Interviewer: What is the target?

Designer: A phosphoesterase from Sporomusaceae, possibly one domain of it. The site spans strands, loops and a helix, with greasy side chains among charged ones.

Interviewer: The target sequence is MKKIGVISDTHGRGIMVNQAVKALPDMDLWLHAGDNSQDIRFFEGLTTVPVVAAAGNCDGYHATAKLDEFLTVEGKSIWLTHGHRYEVKYGTRELIEKAHNLAVDIVIYGHSHIPDITWEGDLLVLNPGSAGFPRGNVPTCALLVIDQGKVTAQIIDIR

The starting nanobody is EVQLVESGGGLVQAGGSLRLSCAASGSIGDVGLMRWYRQAPGKQRELVASIFSRGDTKYVDSVKGRFTISRDNAENTLYLQMNSLKPEDTAVYYCWDVREDDGLPEYWGQGTQVTVSS

Computed backbone of the complex, before any changes:
């Protein structure tokens, strides 16, 4: 079993990274879907587990994070991207089509600041919402659990 | 323009081994995902093995323990070591990658034939 913390759209608010780690203290990995990828610095001193980020539209051209990260956890392939290049503020059709063409098991995105857990066949489409500037509701992150081929996701309130 | 060129295919007896190579034009150091696919006569192209830039690998069940995917970033080359070959492994093998550019463009090699005789 692997537990993955998923966070996005932190927009420089280190206190919200702290709140996410307090809510999810025992993760094997943290994934950050961008805006801003450099906010992974706020995990220093909070956890020793790996933290991987994708660059978002607000990250500037000097960001060292890639626009897309591909990884596996417990045999499940993950595409981590911010989503800004796929018009996710207007719907996820383009993102989902690309995820299917890439044959990944999980796509994680951000940008809309709206949490989303959607299953498209065997594909999990996950947006953790915005930790920094939520739209409509509360600041959030997500818990992603992969256990013997079973994938589950949950949106976590981090006020 | 990205070019992927496979080599190393051929005719081999069952139980034998082959090593496929895929030479990429340009650097593969930043390529996040590379794969081998295969297509047997009359069948759809199927995924065989994946390698991620962080070093992780994934295999279809029918080749686990027999095939090994690897990459050499200094030589810009992807490999497939195929051991304990079976007649069912007979196919055209294709190299594939996805590049970090607008739309995550996918590139395919021309393919190399692997024929496994009994």
């Amino acid at each position: 079993m692997k537990k993955i913390g998923v966070i996005s759209d932190t927009h420089g608010r280190g206190i919200m990274v702290n709140q996410a780690v307090k809510a999810l203290p025992d993760m094997d990995l943290w994934l950050h879907a961008g805006d801003n990828s450099q906010d992974i610095r706020f995990f220093e001193g909070l956890t020793t587990v790996p933290v991987v980020a994708a660059a978002g539209n607000c990250d500037g051209y000097h960001a060292t994070a890639k626009l897309d990260e591909f990884l596996t956890v417990e045999g499940k392939s993950i595409w981590l991207t911010h989503g800004h290049r796929y018009e996710v503020k207007y719907g996820t059709r383009e993102l989902i089509e690309k995820a299917h063409n890439l044959a990944v098991d999980i796509v994680i995105y951000g940008h809309s600041h709206i949490p989303d857990i959607t299953w498209e066949g065997d594909l999990l489409v996950l947006n953790p919402g915005s930790a920094g500037f939520p739209r409509g509701n509360v600041p959030t992150c997500a818990l992603l659990v992969i256990d013997q081929g079973k994938v589950t996701a949950q949106i976590i309130d981090i006020r | 323009e990205v070019q992927l060129v496979e080599s190393g295919g051929g005719l081999v007896q069952a139980g034998g081994s082959l090593r496929l190579s895929c030479a990429a034009s340009g650097s593969i150091g930043d390529v996040g995902l590379m794969r081998w696919y295969r297509q047997a006569p009359g069948k759809q192209r199927e995924l065989v093995a994946s390698i991620f830039s962080r070093g992780d690998t994934k295999y279809v069940d029918s080749v686990k323990g027999r095939f090994t995917i690897s990459r050499d970033n200094a030589e810009n080359t992807l490999y497939l070591q195929m051991n304990s070959l079976k007649p069912e492994d007979t196919a055209v093998y294709y190299c594939w990658d996805v590049r970090e550019d607008d739309g995550l463009p996918e590139y395919w090699g021309q393919g190399t034939q692997v024929t496994v005789s009994s």

How should I read your answers?

Designer: Structures and binding changes alike are computed, not measured. Numbering runs sequentially along each chain, without an antibody scheme. Each candidate edits the incumbent, the best nanobody so far.

Interviewer: In CDR2, Ser53 grazes target Lys66, while Arg54 rests on target Val52 and salt-bridges Glu69. With Ser53 to Gly and Arg54 to Lys, is the candidate a poorer binder?

Designer: Yes, predicted to be far poorer, with no reliable pose. Glycine may slacken the loop, or lysine may replace arginine badly; neither is tested alone.

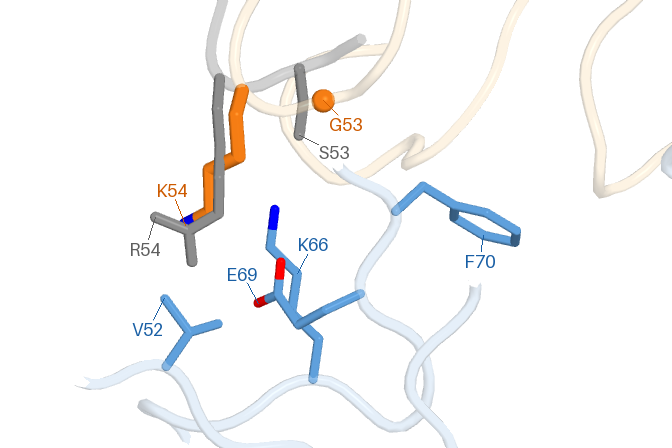
Arg54 to Lys and Ser53 to Gly near target Val52, Lys66, Glu69 and Phe70, with old side chains gray, new ones orange and target residues blue. Each close-up shows one of several predicted models, with close polar atoms joined by dashes; the discussion ignores those that don't recur across predictions.

Interviewer: Asp56 lies against target Thr72. CDR3's Glu100 touches target Lys66 and Leu67, hydrogen-bonding to the latter's backbone, close to the like-charged Asp68. What happens to affinity with Asp56 to Glu and Glu100 to Asn?

Designer: Predicted affinity falls sharply, and the pose becomes uncertain. Shorter asparagine might miss that backbone bond, but either edit could be responsible.

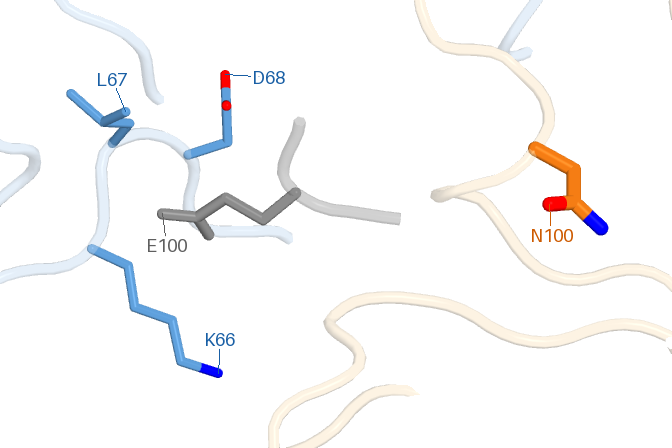
Glu100 to Asn, overlaid on the earlier pose, near target Lys66, Leu67 and Asp68.

Interviewer: In CDR3, Asp101 brushes target Arg85, and Gly103's backbone bonds to target Lys98. Estimate the effect of Asp101 to Gly with Gly103 to Tyr.

Designer: It likely improves binding, and becomes the incumbent. Gly101's backbone hydrogen-bonds to Arg85, while Tyr103 keeps the Lys98 bond and leans on target Tyr86. Flexibility and added aromatic contact may both help.

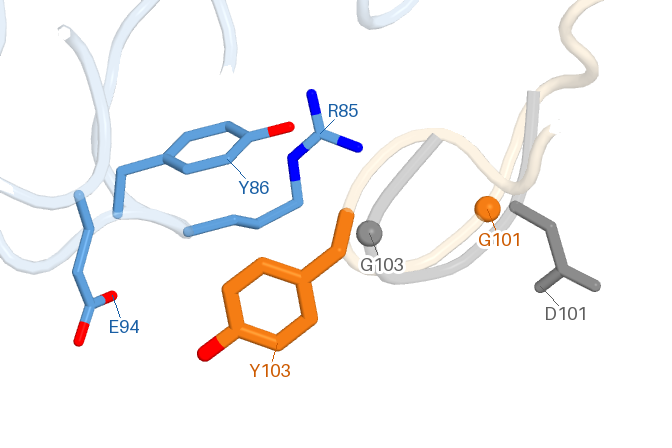
Gly103 to Tyr and Asp101 to Gly near target Arg85, Tyr86 and Glu94.

Interviewer: Glu100 still touches and bonds to target Leu67. Does Glu100 to Val leave binding intact?

Designer: No, predicted binding is badly impaired, with no convincing pose. Valine removes the charge near target Asp68, but cannot hydrogen-bond through its side chain, which may matter more.

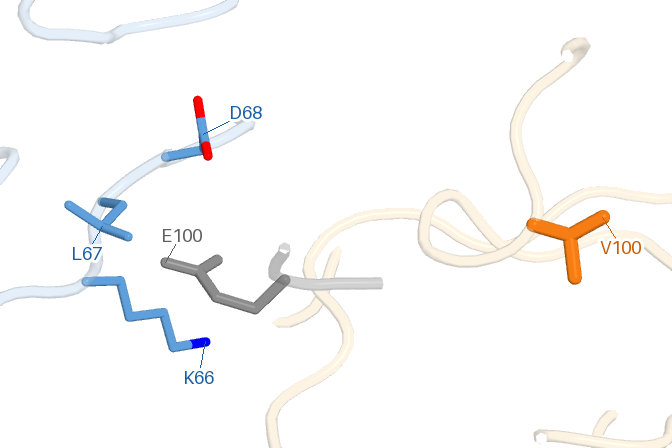
Glu100 to Val, overlaid on the earlier pose, near target Lys66, Leu67 and Asp68.

Interviewer: At that same Leu67 contact, would you expect Glu100 to Phe to loosen the hold?

Designer: Yes, the modelled hold loosens greatly, again without a dependable pose. Small and large greasy side chains both fare badly, suggesting that glutamate's polar end matters.

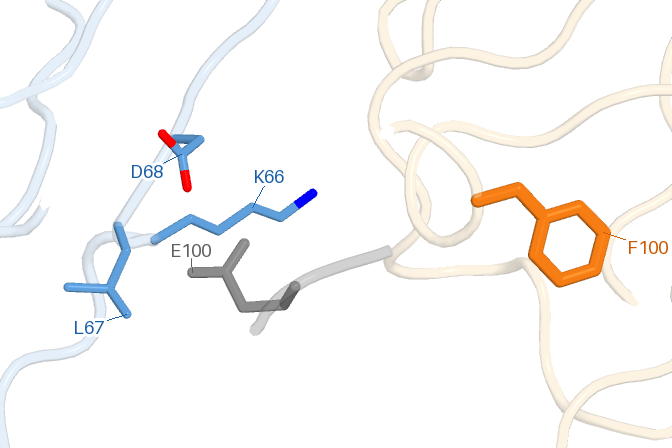
Glu100 to Phe, overlaid on the earlier pose, near target Lys66, Leu67 and Asp68.

Interviewer: Gly101 bonds to target Arg85; Tyr103 meets target Tyr86 and Lys98. Would Gly101 to Arg with Tyr103 to Leu tighten or loosen the grip?

Designer: Loosen it severely, the prediction says, leaving the pose unresolved. Arginine might repel Arg85, and leucine gives up the aromatic ring.

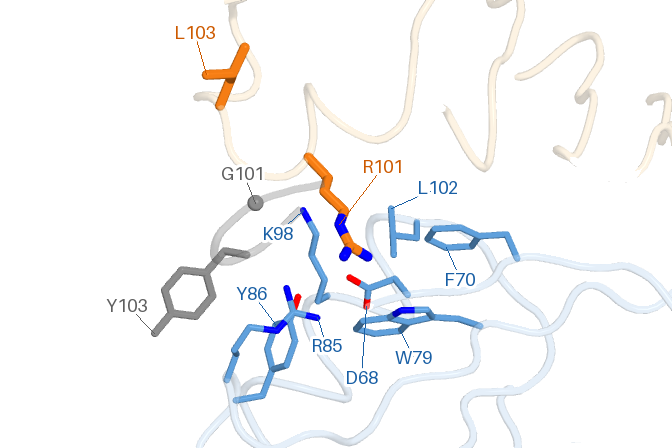
Tyr103 to Leu and Gly101 to Arg, overlaid on the earlier pose, near target residues including Arg85, Tyr86 and Lys98.

Interviewer: CDR1's Val31 has no consistent target contact. Is the Val31 to Ile candidate a poorer binder?

Designer: No, it is predicted to be about equivalent, so the incumbent stays. Isoleucine makes no steady contact either. Glu100 loses its Leu67 contacts without evident cost, so those cannot fully explain its sensitivity.

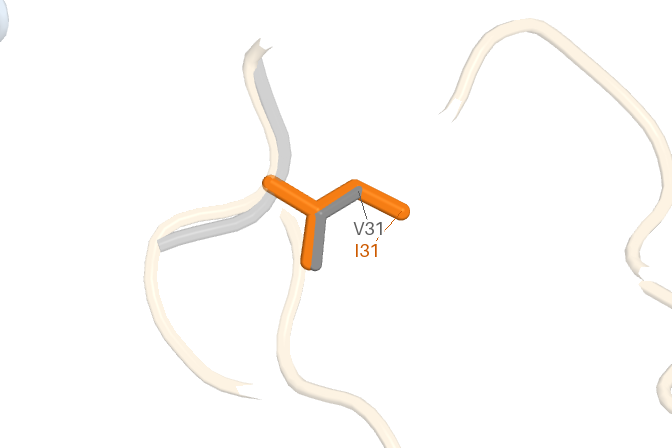
Val31 to Ile, with no target residue close enough to draw.

Interviewer: Gly32 skims target Phe70, and Val98 sits against it. Leu104 contacts target Asp68, Phe70, Trp79 and Lys98. What happens with Gly32 to Ala, Val98 to Ala and Leu104 to Met?

Designer: Computed affinity falls. Ala32 reaches Phe70 and Met104 adds target Leu102, but Ala98 leaves Phe70. Nanobody Asp30 and Phe52 also lose their contacts with target Lys66 and Leu71, respectively. Shrinking Val98 may hollow the greasy core, though no edit is isolated.

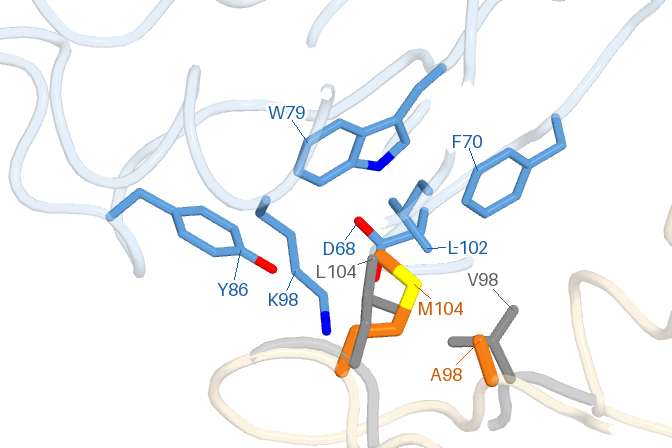
Leu104 to Met and Val98 to Ala near target residues including Phe70, Trp79 and Leu102.

Interviewer: Gly29 and Val31 lack steady contacts; Arg54 still meets target Val52 and Glu69. What is your estimate for Gly29 to Ser, Val31 to Ile and Arg54 to Phe?

Designer: Binding likely improves, and all three carry forward. Ser29 grazes target Lys66, and Ile31 stays out of contact. Phe54 trades the salt bridge for packing against Val52, Glu69 and Leu71, while nanobody Ser53 gains hydrogen bonds to Glu69 and the target's Phe70 backbone. The ring plausibly seats CDR2 better, though it isn't tested alone.

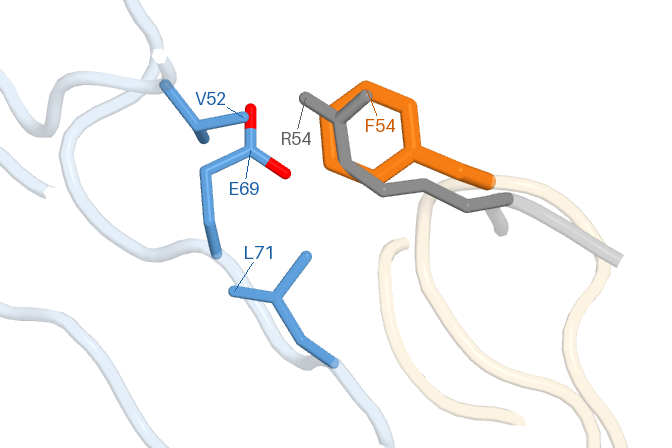
Arg54 to Phe near target Val52, Glu69 and Leu71.

Interviewer: Glu100 bonds to target Leu67, and Asp102 just reaches target Arg85. Does Glu100 to Leu with Asp102 to Gln leave binding intact?

Designer: No, it impairs predicted binding. Neither new residue keeps a steady contact. Despite gains around nanobody Ser29 and Ser53, the Gly101 bond to Arg85, Tyr103's packing and Lys58's salt bridge disappear, suggesting a shifted fit.

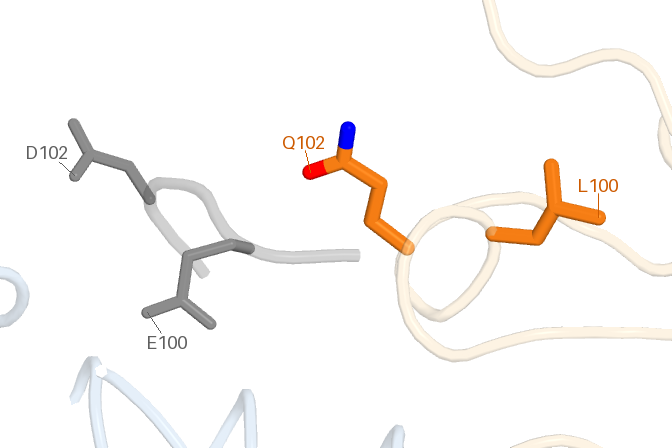
Glu100 to Leu and Asp102 to Gln, with the old binder overlaid on the new pose and no target residue close enough to draw.

Interviewer: CDR2's Lys58 bonds to the target's Gly75 backbone and salt-bridges target Asp105. Would you expect Lys58 to Asp to loosen the hold?

Designer: No, the modelled hold tightens, making this the incumbent. Asp58 touches and hydrogen-bonds to target Thr72, as Asp56 eases away from it. Nanobody Arg35 gains a bond to the target's Ala103 backbone. A short, well-placed acceptor apparently outweighs the salt bridge.

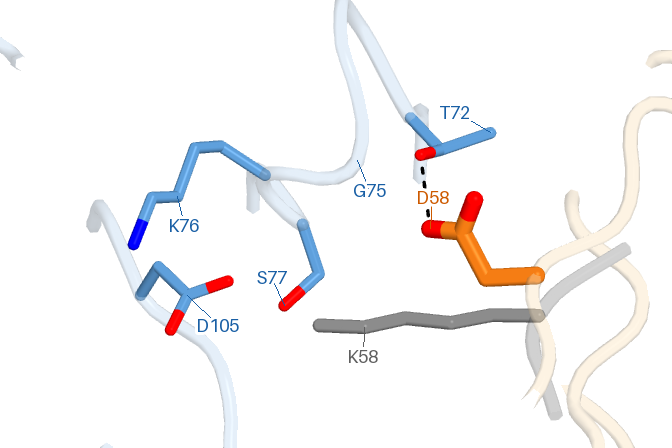
Lys58 to Asp near target Thr72, Gly75 and Asp105.

Interviewer: Phe54 covers target Val52, Glu69 and Leu71, Gly101 now only brushes target Arg85, and Tyr103 meets target Tyr86. Would Phe54 to Arg, Gly101 to Asp and Tyr103 to Gly tighten or loosen the grip?

Designer: Loosen it, by prediction. With these starting residues restored, Arg54 touches only Val52, Asp101 grazes Arg85, and Gly103 keeps just the Lys98 bond. Losing both rings is the likely cost.

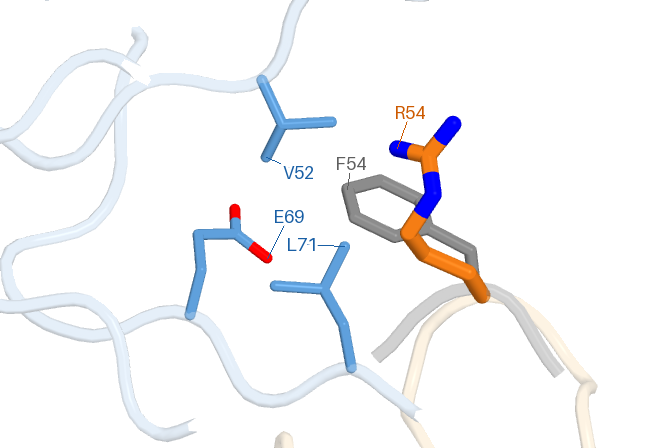
Phe54 to Arg near target Val52, Glu69 and Leu71.

Interviewer: Asp56 now scarcely meets target Thr72, and Glu100 only skims target Lys66 and Leu67. With Asp56 to Asn and Glu100 to Val, is the candidate a poorer binder?

Designer: Yes, predicted to be much poorer, with no trustworthy pose. That echoes Val100 alone, but such faint contacts don't explain it.

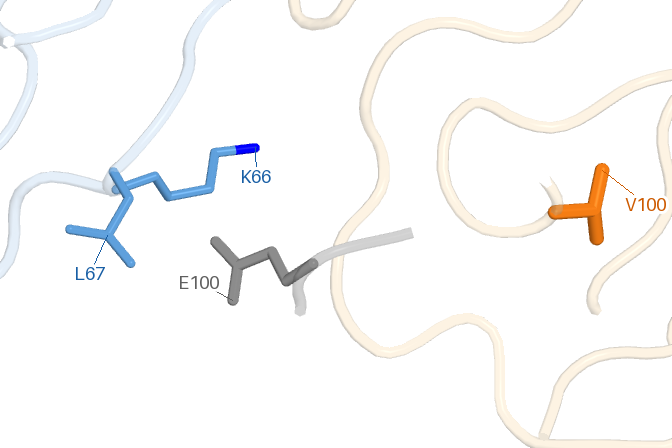
Glu100 to Val, overlaid on the earlier pose, near target Lys66 and Leu67.

Interviewer: Arg35 bonds to the target backbone at Leu102 and Ala103. Thr57 grazes target Thr72, and Asp58 bonds to it. What happens with Arg35 to Lys, Thr57 to Glu and Asp58 to Glu?

Designer: Predicted affinity falls steeply. Lys35 keeps only the Leu102 bond, Glu57 has no steady contact, and Glu58 loses its hydrogen bond while nearing target Asp105, a like charge. Ser53 loses two bonds too. New backbone bonds from Phe54 and Asp56 to Thr72 apparently cannot compensate.

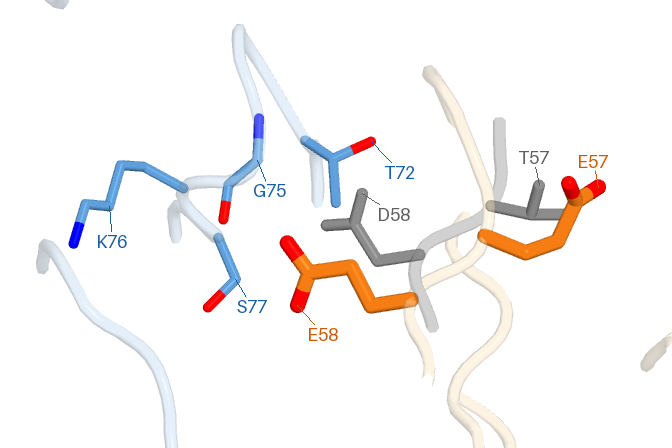
Asp58 to Glu and Thr57 to Glu near target Thr72, Gly75, Lys76 and Ser77.

Interviewer: Pro105 has no consistent target contact. Estimate the effect of Pro105 to Lys.

Designer: It likely maintains binding, and the incumbent stays. Lys105 finds no steady partner. Nanobody Glu100 and Leu104 gain contacts while Tyr103 loses its Lys98 bond, perhaps an even trade.

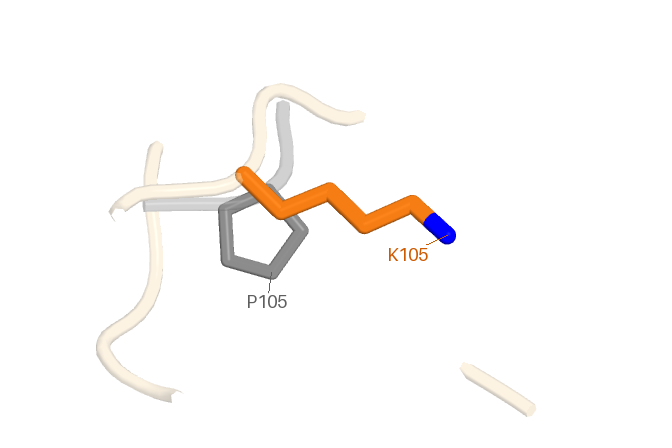
Pro105 to Lys, with no target residue close enough to draw.

Interviewer: Tyr103 leans on target Tyr86, Leu104 on target Asp68 and Trp79, and both backbones bond to Lys98. Does Tyr103 to Leu with Leu104 to Tyr leave binding intact?

Designer: No, predicted binding suffers heavily. Both new residues merely brush Lys98, and nanobody Glu106 loses its salt bridge there. Each spot seems to need its own shape.

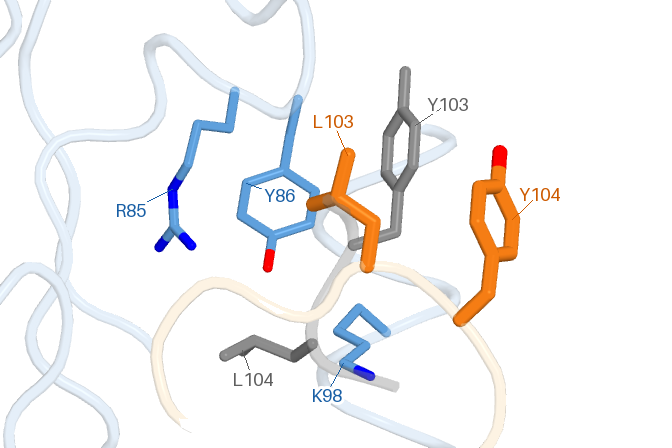
Leu104 to Tyr and Tyr103 to Leu, with the old binder overlaid on the new pose, near target Arg85, Tyr86 and Lys98.

Interviewer: Which design is best overall?

Designer: The one carrying Ser29, Ile31, Phe54, Asp58, Gly101 and Tyr103. It is predicted to bind far better than the start, with a confidently modelled interface.

Its sequence is EVQLVESGGGLVQAGGSLRLSCAASGSISDIGLMRWYRQAPGKQRELVASIFSFGDTDYVDSVKGRFTISRDNAENTLYLQMNSLKPEDTAVYYCWDVREGDYLPEYWGQGTQVTVSS

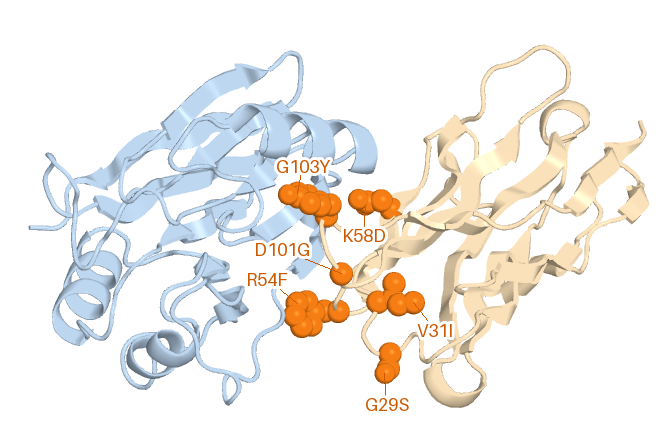
The final complex, with the target pale blue, the binder pale orange and side chains that differ from the start as orange spheres.

Interviewer: What does this target want from a binder?

Designer: The predictions favor greasy side chains around target Phe70 and Leu102, supplied by nanobody Leu33, Phe52, Trp96 and Val98. They favor rings at nanobody positions 54 and 103, against target Leu71 and Tyr86, and Leu104 against Trp79, though these edits come in groups. Polar anchors complete the fit: Ser53 to target Glu69 and Phe70, Asp58 to Thr72, Arg35 to the target backbone, and Glu106 and the CDR3 backbone to Lys98. They argue against shrinking the core, swapping positions 103 and 104, lengthening the acid at 58, and especially making Glu100 greasy, however modest its contacts look.